Side-chain replacements in a minibinder against RecX

The target is the regulatory protein RecX from Microbacteriaceae: MVRFLDPDDDSTENGGDRIAPVTYLPGAAREPDAPVAEPQAEPEAVEAALVRKLARRALSEAEVLAFGMDEGLDASQANAVLDRLRDLGYVDDHVLAEQLKHALYERKGQSKSVVGRAMAGRSIPRDVIDEVLDDIDSGDELSAATELAAKRASQLSGLDKQTLERRLVGFLARRGYPGNIVREAIAPLLTGRSSASASTVRFR

The starting design is a minibinder of 81 residues: SPIEEAKKVLERILEALKAKAKALFEKPKALRDMANAETDGAEKAYLQSLNKYYKEKHRETMDKNNGTIAMLNQLAVIQLQ

Co-folded model of the target and the binder:
Amino acid sequence: MVRFLDPDDDSTENGGDRIAPVTYLPGAAREPDAPVAEPQAEPEAVEAALVRKLARRALSEAEVLAFGMDEGLDASQANAVLDRLRDLGYVDDHVLAEQLKHALYERKGQSKSVVGRAMAGRSIPRDVIDEVLDDIDSGDELSAATELAAKRASQLSGLDKQTLERRLVGFLARRGYPGNIVREAIAPLLTGRSSASASTVRFR
Amino acid sequence: SPIEEAKKVLERILEALKAKAKALFEKPKALRDMANAETDGAEKAYLQSLNKYYKEKHRETMDKNNGTIAMLNQLAVIQLQ
Repeated sequence: MVRFLDPDDDSTENGGDRIAPVTYLPGAAREPDAPVAEPQAEPEAVEAALVRKLARRALSEAEVLAFGMDEGLDASQANAVLDRLRDLGYVDDHVLAEQLKHALYERKGQSKSVVGRAMAGRSIPRDVIDEVLDDIDSGDELSAATELAAKRASQLSGLDKQTLERRLVGFLARRGYPGNIVREAIAPLLTGRSSASASTVRFR
Repeated sequence: SPIEEAKKVLERILEALKAKAKALFEKPKALRDMANAETDGAEKAYLQSLNKYYKEKHRETMDKNNGTIAMLNQLAVIQLQ
């Protein structure tokens, strides 16, 4: 019953839980296509559908290719569509990766590892992921974790040292921070807390 | 057509923003390395402030890039209608 009760996010429990693996499945319900007889294999029609999709959300290059081939294009046709959309600036894996870094690392405080996994789950190439995340070194990540832990600790006033420690460890671990960073980030926040600490060294 | 002219302008702007973002992405790394190697405290603080300035400019440029892509996508949708 050790509980690091973070108010809510949880589910990092159990069995091999390092951050939950993400399995990408197409989420579209594939209904029978009785009402629409669209020539899905025509590259111009597929490109038009992609432009409409891109107006609603950004896609990676790999997501664009997958859509084109799922709509009936062969690889040569799908790559030609992708090349055009890339050259026009409608698709850019670096831009998408930077958007994800900003939303997940900078705004939501997820660790570098979790952000990289989210980028991989959007089929962003590893070299792009590594390049975009390279500006986050371990000192940057320690500073981010320290600020998050300090903010969380200020919301948890009145806890003894052991309870505060367990809550902060769980809070940062659920965001994917490595254990060494977790330990370093929380250590200053535990100093001076009353927890039956041995304020007297015993000799014998 | 006015829509095609607007698209060409936005594409030119996007190309310039991509080039600017690339340059701004690399500069903070060099400034961090210079600041870490610097022993004079005032010069170190100056290099650190430049690092922060260029990180902020990179972020501003990426926000403009994202906005320009969004406008291009909207014009493309209008042309398909």

All structures and binding outcomes here are computed, and none comes from an assay.

Two binder helices cover a largely acidic site. Helix 1 runs past target G89 and D92 to E131, D134 and D137. Helix 2 crosses target V95, E98, Q99, H102 and E106, then reaches a mostly nonpolar patch formed by target A48, V51, R52, L54, A55 and Y90.

The first step, H58->Y, replaces a helix 2 histidine that rests against target E98. Predicted binding is essentially unchanged, and the starting design is retained. The tyrosine hydrogen bonds to target H94 and E98, but binder K18 loses its salt bridge to target D92 and binder F25 leaves target V132. These gains and losses may cancel.

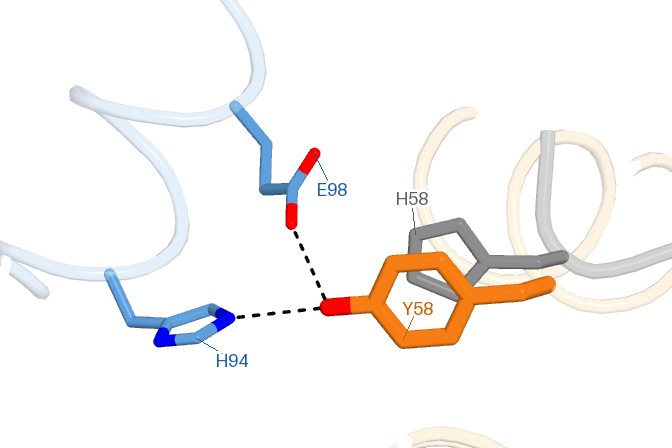
H58->Y beside target H94 and E98, with the old side chain in gray, the new one in orange and target residues in blue. In every panel, a dashed line is a polar contact in that particular model; the text goes by what most predictions agree on, which may be fewer bonds.

P28->V replaces a helix 1 proline that has no lasting contact with the target. The variant comes out far ahead in the prediction and becomes the best design so far. The valine only grazes target D135, but binder F25 now lies against that aspartate and binder N36 hydrogen bonds to target D137. Proline interrupts helical hydrogen bonding, so its removal probably helps the helix position its other side chains.

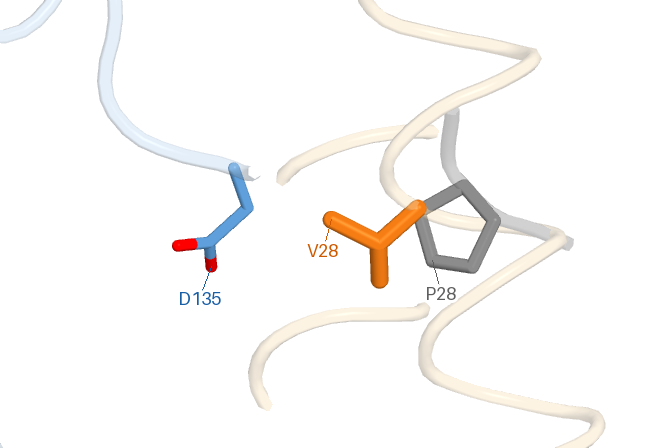
P28->V shown with target D135.

In helix 2, R59->Q replaces an arginine that lies against target H102, hydrogen bonds to it and forms a salt bridge with target E106. Predicted binding is greatly reduced, and the arginine stays. The variant cannot be placed reliably on the target. Glutamine lacks the positive charge, which suggests that the design at this stage depends on the pairing with target E106.

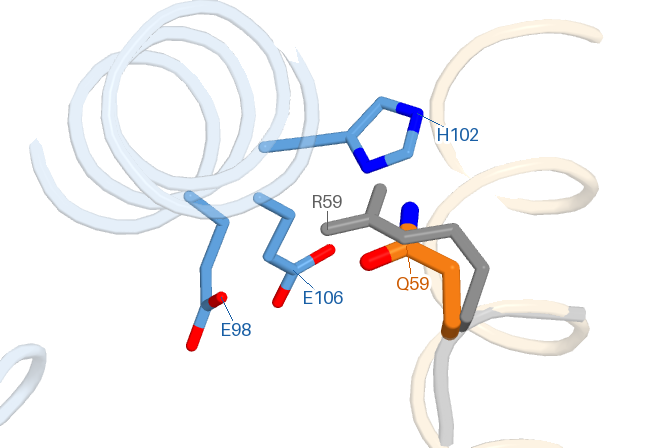
R59->Q overlaid on the earlier pose, with target E98, H102 and E106.

The next step is K7->T + L14->K + K29->H + K55->N. Binder K7 brushes target Y90 and binder L14 meets target G89, while the lysines at 29 and 55 form salt bridges with target D134 and D140, respectively. The combination strongly underperforms in silico and is dropped. No dependable pose emerges. Losing lysines that face aspartates is a plausible cause, although the replacements cannot be judged separately.

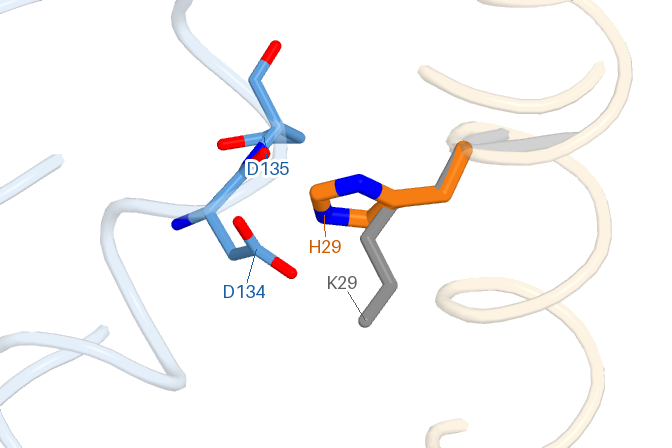
K29->H overlaid on the earlier pose, with target D134 and D135.

M62->K changes a helix 2 methionine that lies across target V95 and E98. It falls far behind in the prediction, so the methionine is kept. The binding geometry becomes uncertain. Although lysine could in principle pair with the glutamate, its charge may be poorly accommodated beside the valine.

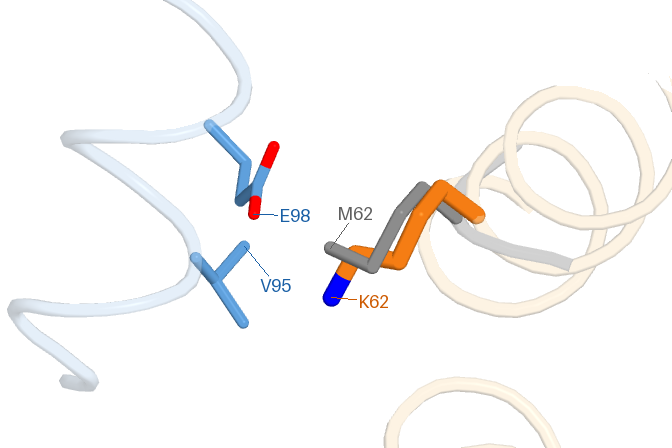
M62->K overlaid on the earlier pose, with target V95 and E98.

H58->R returns to the binder histidine, which now has only a glancing contact with target E98. Predicted binding drops sharply, and the replacement is discarded. There is no trustworthy pose to explain the loss, but a nearby acidic residue is evidently not enough to make arginine favorable.

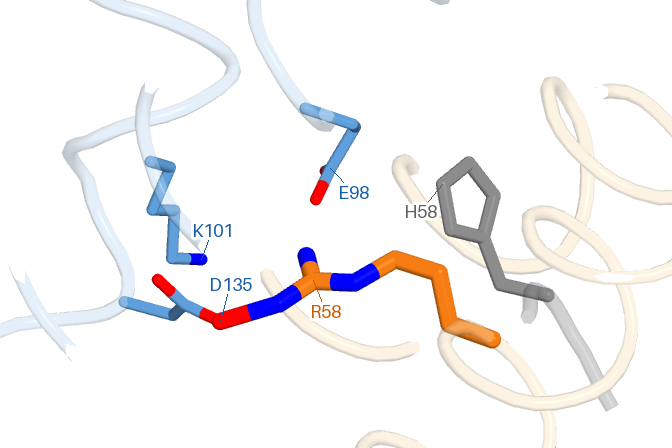
H58->R with target E98, K101 and D135.

On helix 1, K18->M replaces the lysine paired with target D92. The variant underperforms by a wide margin in silico, and the lysine remains. Its placement on the target is unresolved. Methionine is similar in length but neutral, which points to the charge as the useful feature here.

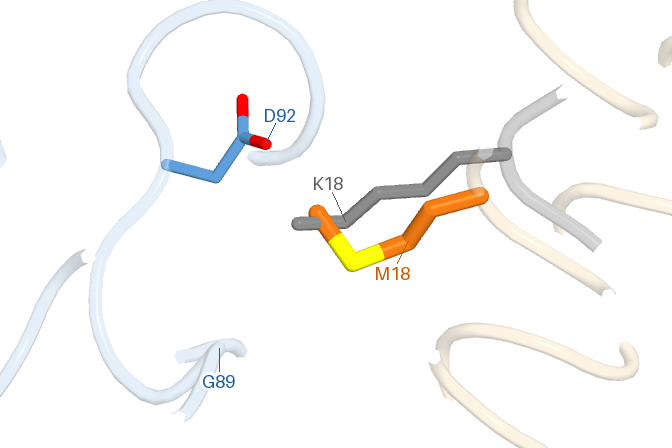
K18->M near target G89 and D92.

N73->L changes a helix 2 asparagine that hydrogen bonds to the backbone of target L54 and touches target A55. Predicted binding is greatly improved, and this variant, which also carries V28, is now the best design so far. The leucine nestles against target L54, A55 and Y90. Covering this nonpolar patch probably more than repays the lost hydrogen bond.

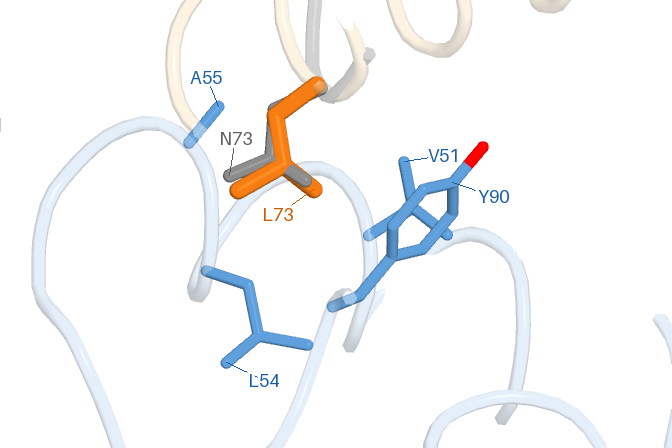
N73->L among target V51, L54, A55 and Y90.

L14->A shortens a helix 1 leucine that by now only skims target G89. The prediction puts the variant about level, and it is not carried forward. Alanine makes no persistent target contact, so the leucine side chain appears to contribute little.

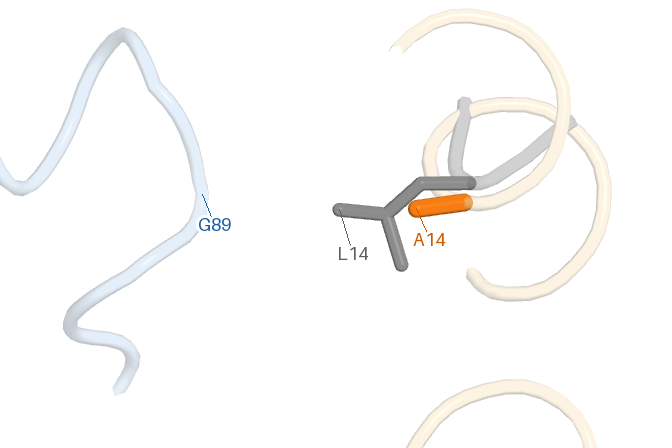
L14->A opposite target G89.

N65->D alters a helix 2 asparagine in marginal contact with target V95. It comes out far behind in the prediction and is set aside. The aspartate finds no stable partner, the binder shifts, and binder A76 loses contact with target Y90. An added negative charge may be repelled by this generally acidic surface.

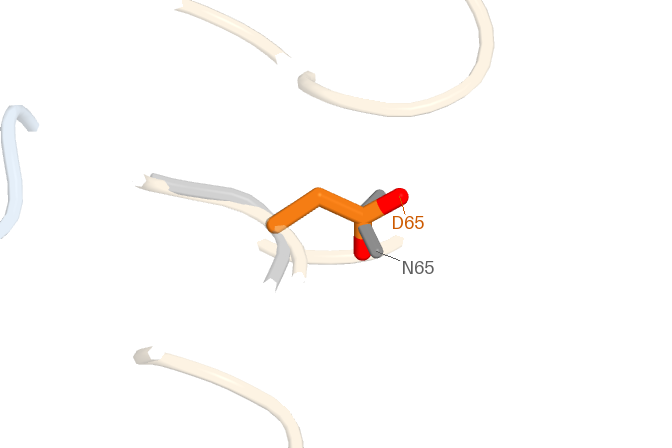
N65->D with the old binder overlaid on the new pose and no target residue near enough to draw.

R59->K + G67->Q + V77->S + L80->F spans much of helix 2. Beforehand, the arginine rests on target H102, the glycine has no regular partner, the valine meets target V51 and R52, and the leucine covers target A48, V51 and R52. Predicted binding is much reduced, and none of these replacements is kept. The lysine forms a salt bridge with target E106 but lacks the histidine contact, the serine retains only target R52, and the phenylalanine retains target A48 and V51. Poorer packing may be responsible, though no single replacement can be blamed.

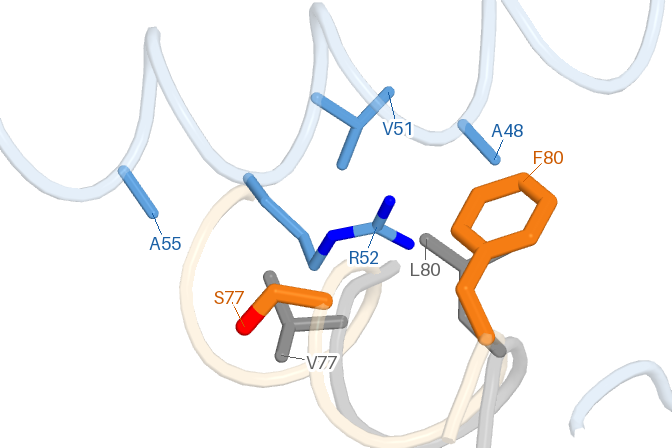
V77->S + L80->F with target A48, V51, R52 and A55.

L80->Q changes only the leucine that covers target A48, V51 and R52. Predicted binding is about the same, so the leucine stays. Glutamine still lies against target A48 and hydrogen bonds to its backbone and to target R52, while binder A76 comes away from target Y90. The polar contacts seem to offset the lost packing.

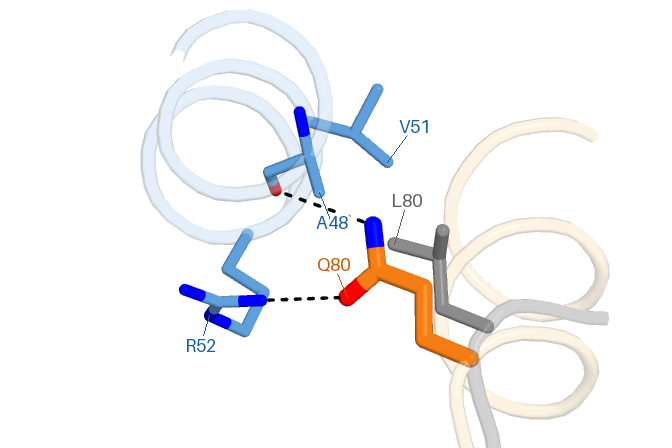
L80->Q beside target A48, V51 and R52.

L14->Y puts an aromatic ring where the helix 1 leucine lightly touches target G89. This variant falls far behind in the prediction and is not retained. The tyrosine sits more fully against the glycine, so the contacts do not explain the loss.

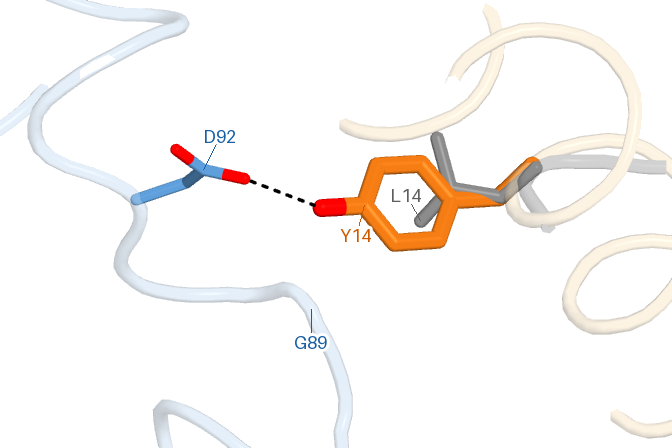
L14->Y with target G89 and D92, the old binder overlaid on the new pose.

E11->M + L14->H + N65->I + Q74->Y involves both helices. The original residues make only faint contact with target L88, G89, V95 and A55, respectively. The combination outperforms the best design so far in silico and takes its place. The methionine settles against target L88 and G89, the isoleucine lies on target V95, and binder R59 regains its hydrogen bond to target H102. The new histidine only grazes target G89, and the tyrosine has no sustained contact. Nonpolar packing at binder positions 11 and 65 is a likely explanation, but this step isolates neither.

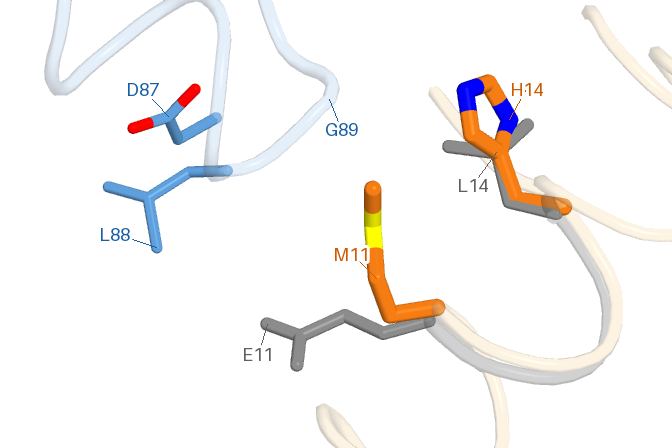
E11->M + L14->H near target D87, L88 and G89.

M11->Q replaces the new methionine that rests on target L88 and G89. Predicted binding is effectively unchanged, and the methionine is retained. Glutamine instead hydrogen bonds to the backbone of target L88. Either the two kinds of contact are of similar value or this position matters little.

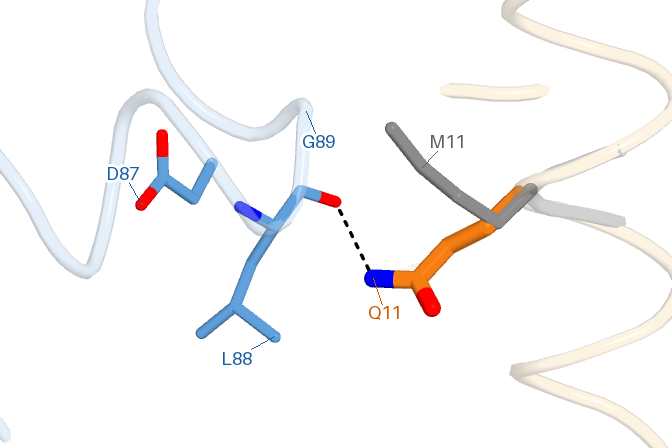
M11->Q with target D87, L88 and G89.

In P2->A + H14->L + R59->Q + M62->Q, the original proline has no settled target contact and the histidine skims target G89. The arginine engages target H102 and E106, and the methionine spans target V95 and E98. The variant comes out about level in the prediction and is not adopted. Binder Q59 keeps the packing and hydrogen bond with target H102 but loses the salt bridge, and binder Q62 touches only target E98. R59->Q alone is very costly in the earlier design, so the packing added since may make the charge dispensable, or the accompanying replacements may compensate.

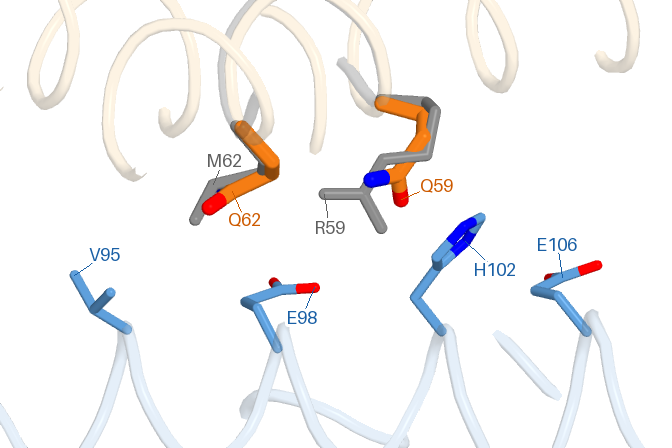
R59->Q + M62->Q with target V95, E98, H102 and E106.

The best design overall carries E11->M + L14->H + P28->V + N65->I + N73->L + Q74->Y and comes out far ahead of the start in the prediction, with a confidently modelled interface. Its sequence is: SPIEEAKKVLMRIHEALKAKAKALFEKVKALRDMANAETDGAEKAYLQSLNKYYKEKHRETMDKINGTIAMLLYLAVIQLQ

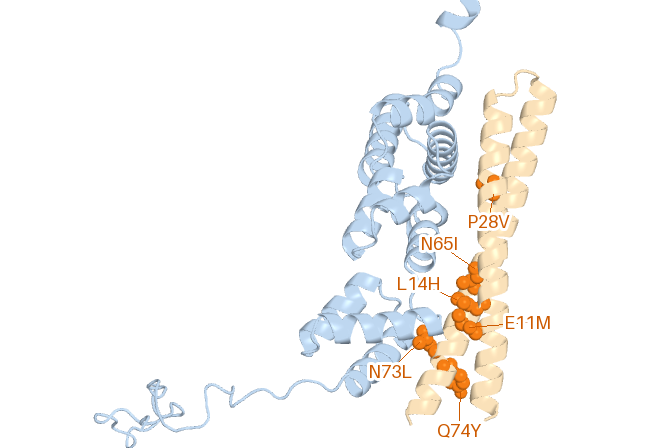
The whole final complex, with the target in pale blue, the binder in pale orange and side chains that differ from the start as orange spheres.

Against this target, the predictions favor a binder that combines nonpolar packing with well-placed positive charges. On helix 2, the clearest preference is for leucine at 73, against target L54, A55 and Y90. Binder L72, A76 and L80 extend that patch, binder M62, I65 and I69 surround target V95, and binder N66 hydrogen bonds to target Q99. On helix 1, the predictions favor valine over proline at 28 and lysine at 18 opposite target D92. Lysines at 29 and 55 pair with target D134 and D140, although their value is tested only in a group. Arginine at 59 is the safest partner for target H102 and E106, with glutamine tolerated in one combination.

Glutamine at binder position 11 or 80, alanine at 14 and tyrosine at 58 make little predicted difference. The choices to avoid are tyrosine at 14, aspartate at 65, arginine at 58 and lysine at 62. Even on this acidic surface, the predictions favor positive charge only at particular positions, and uncharged side chains around target V95.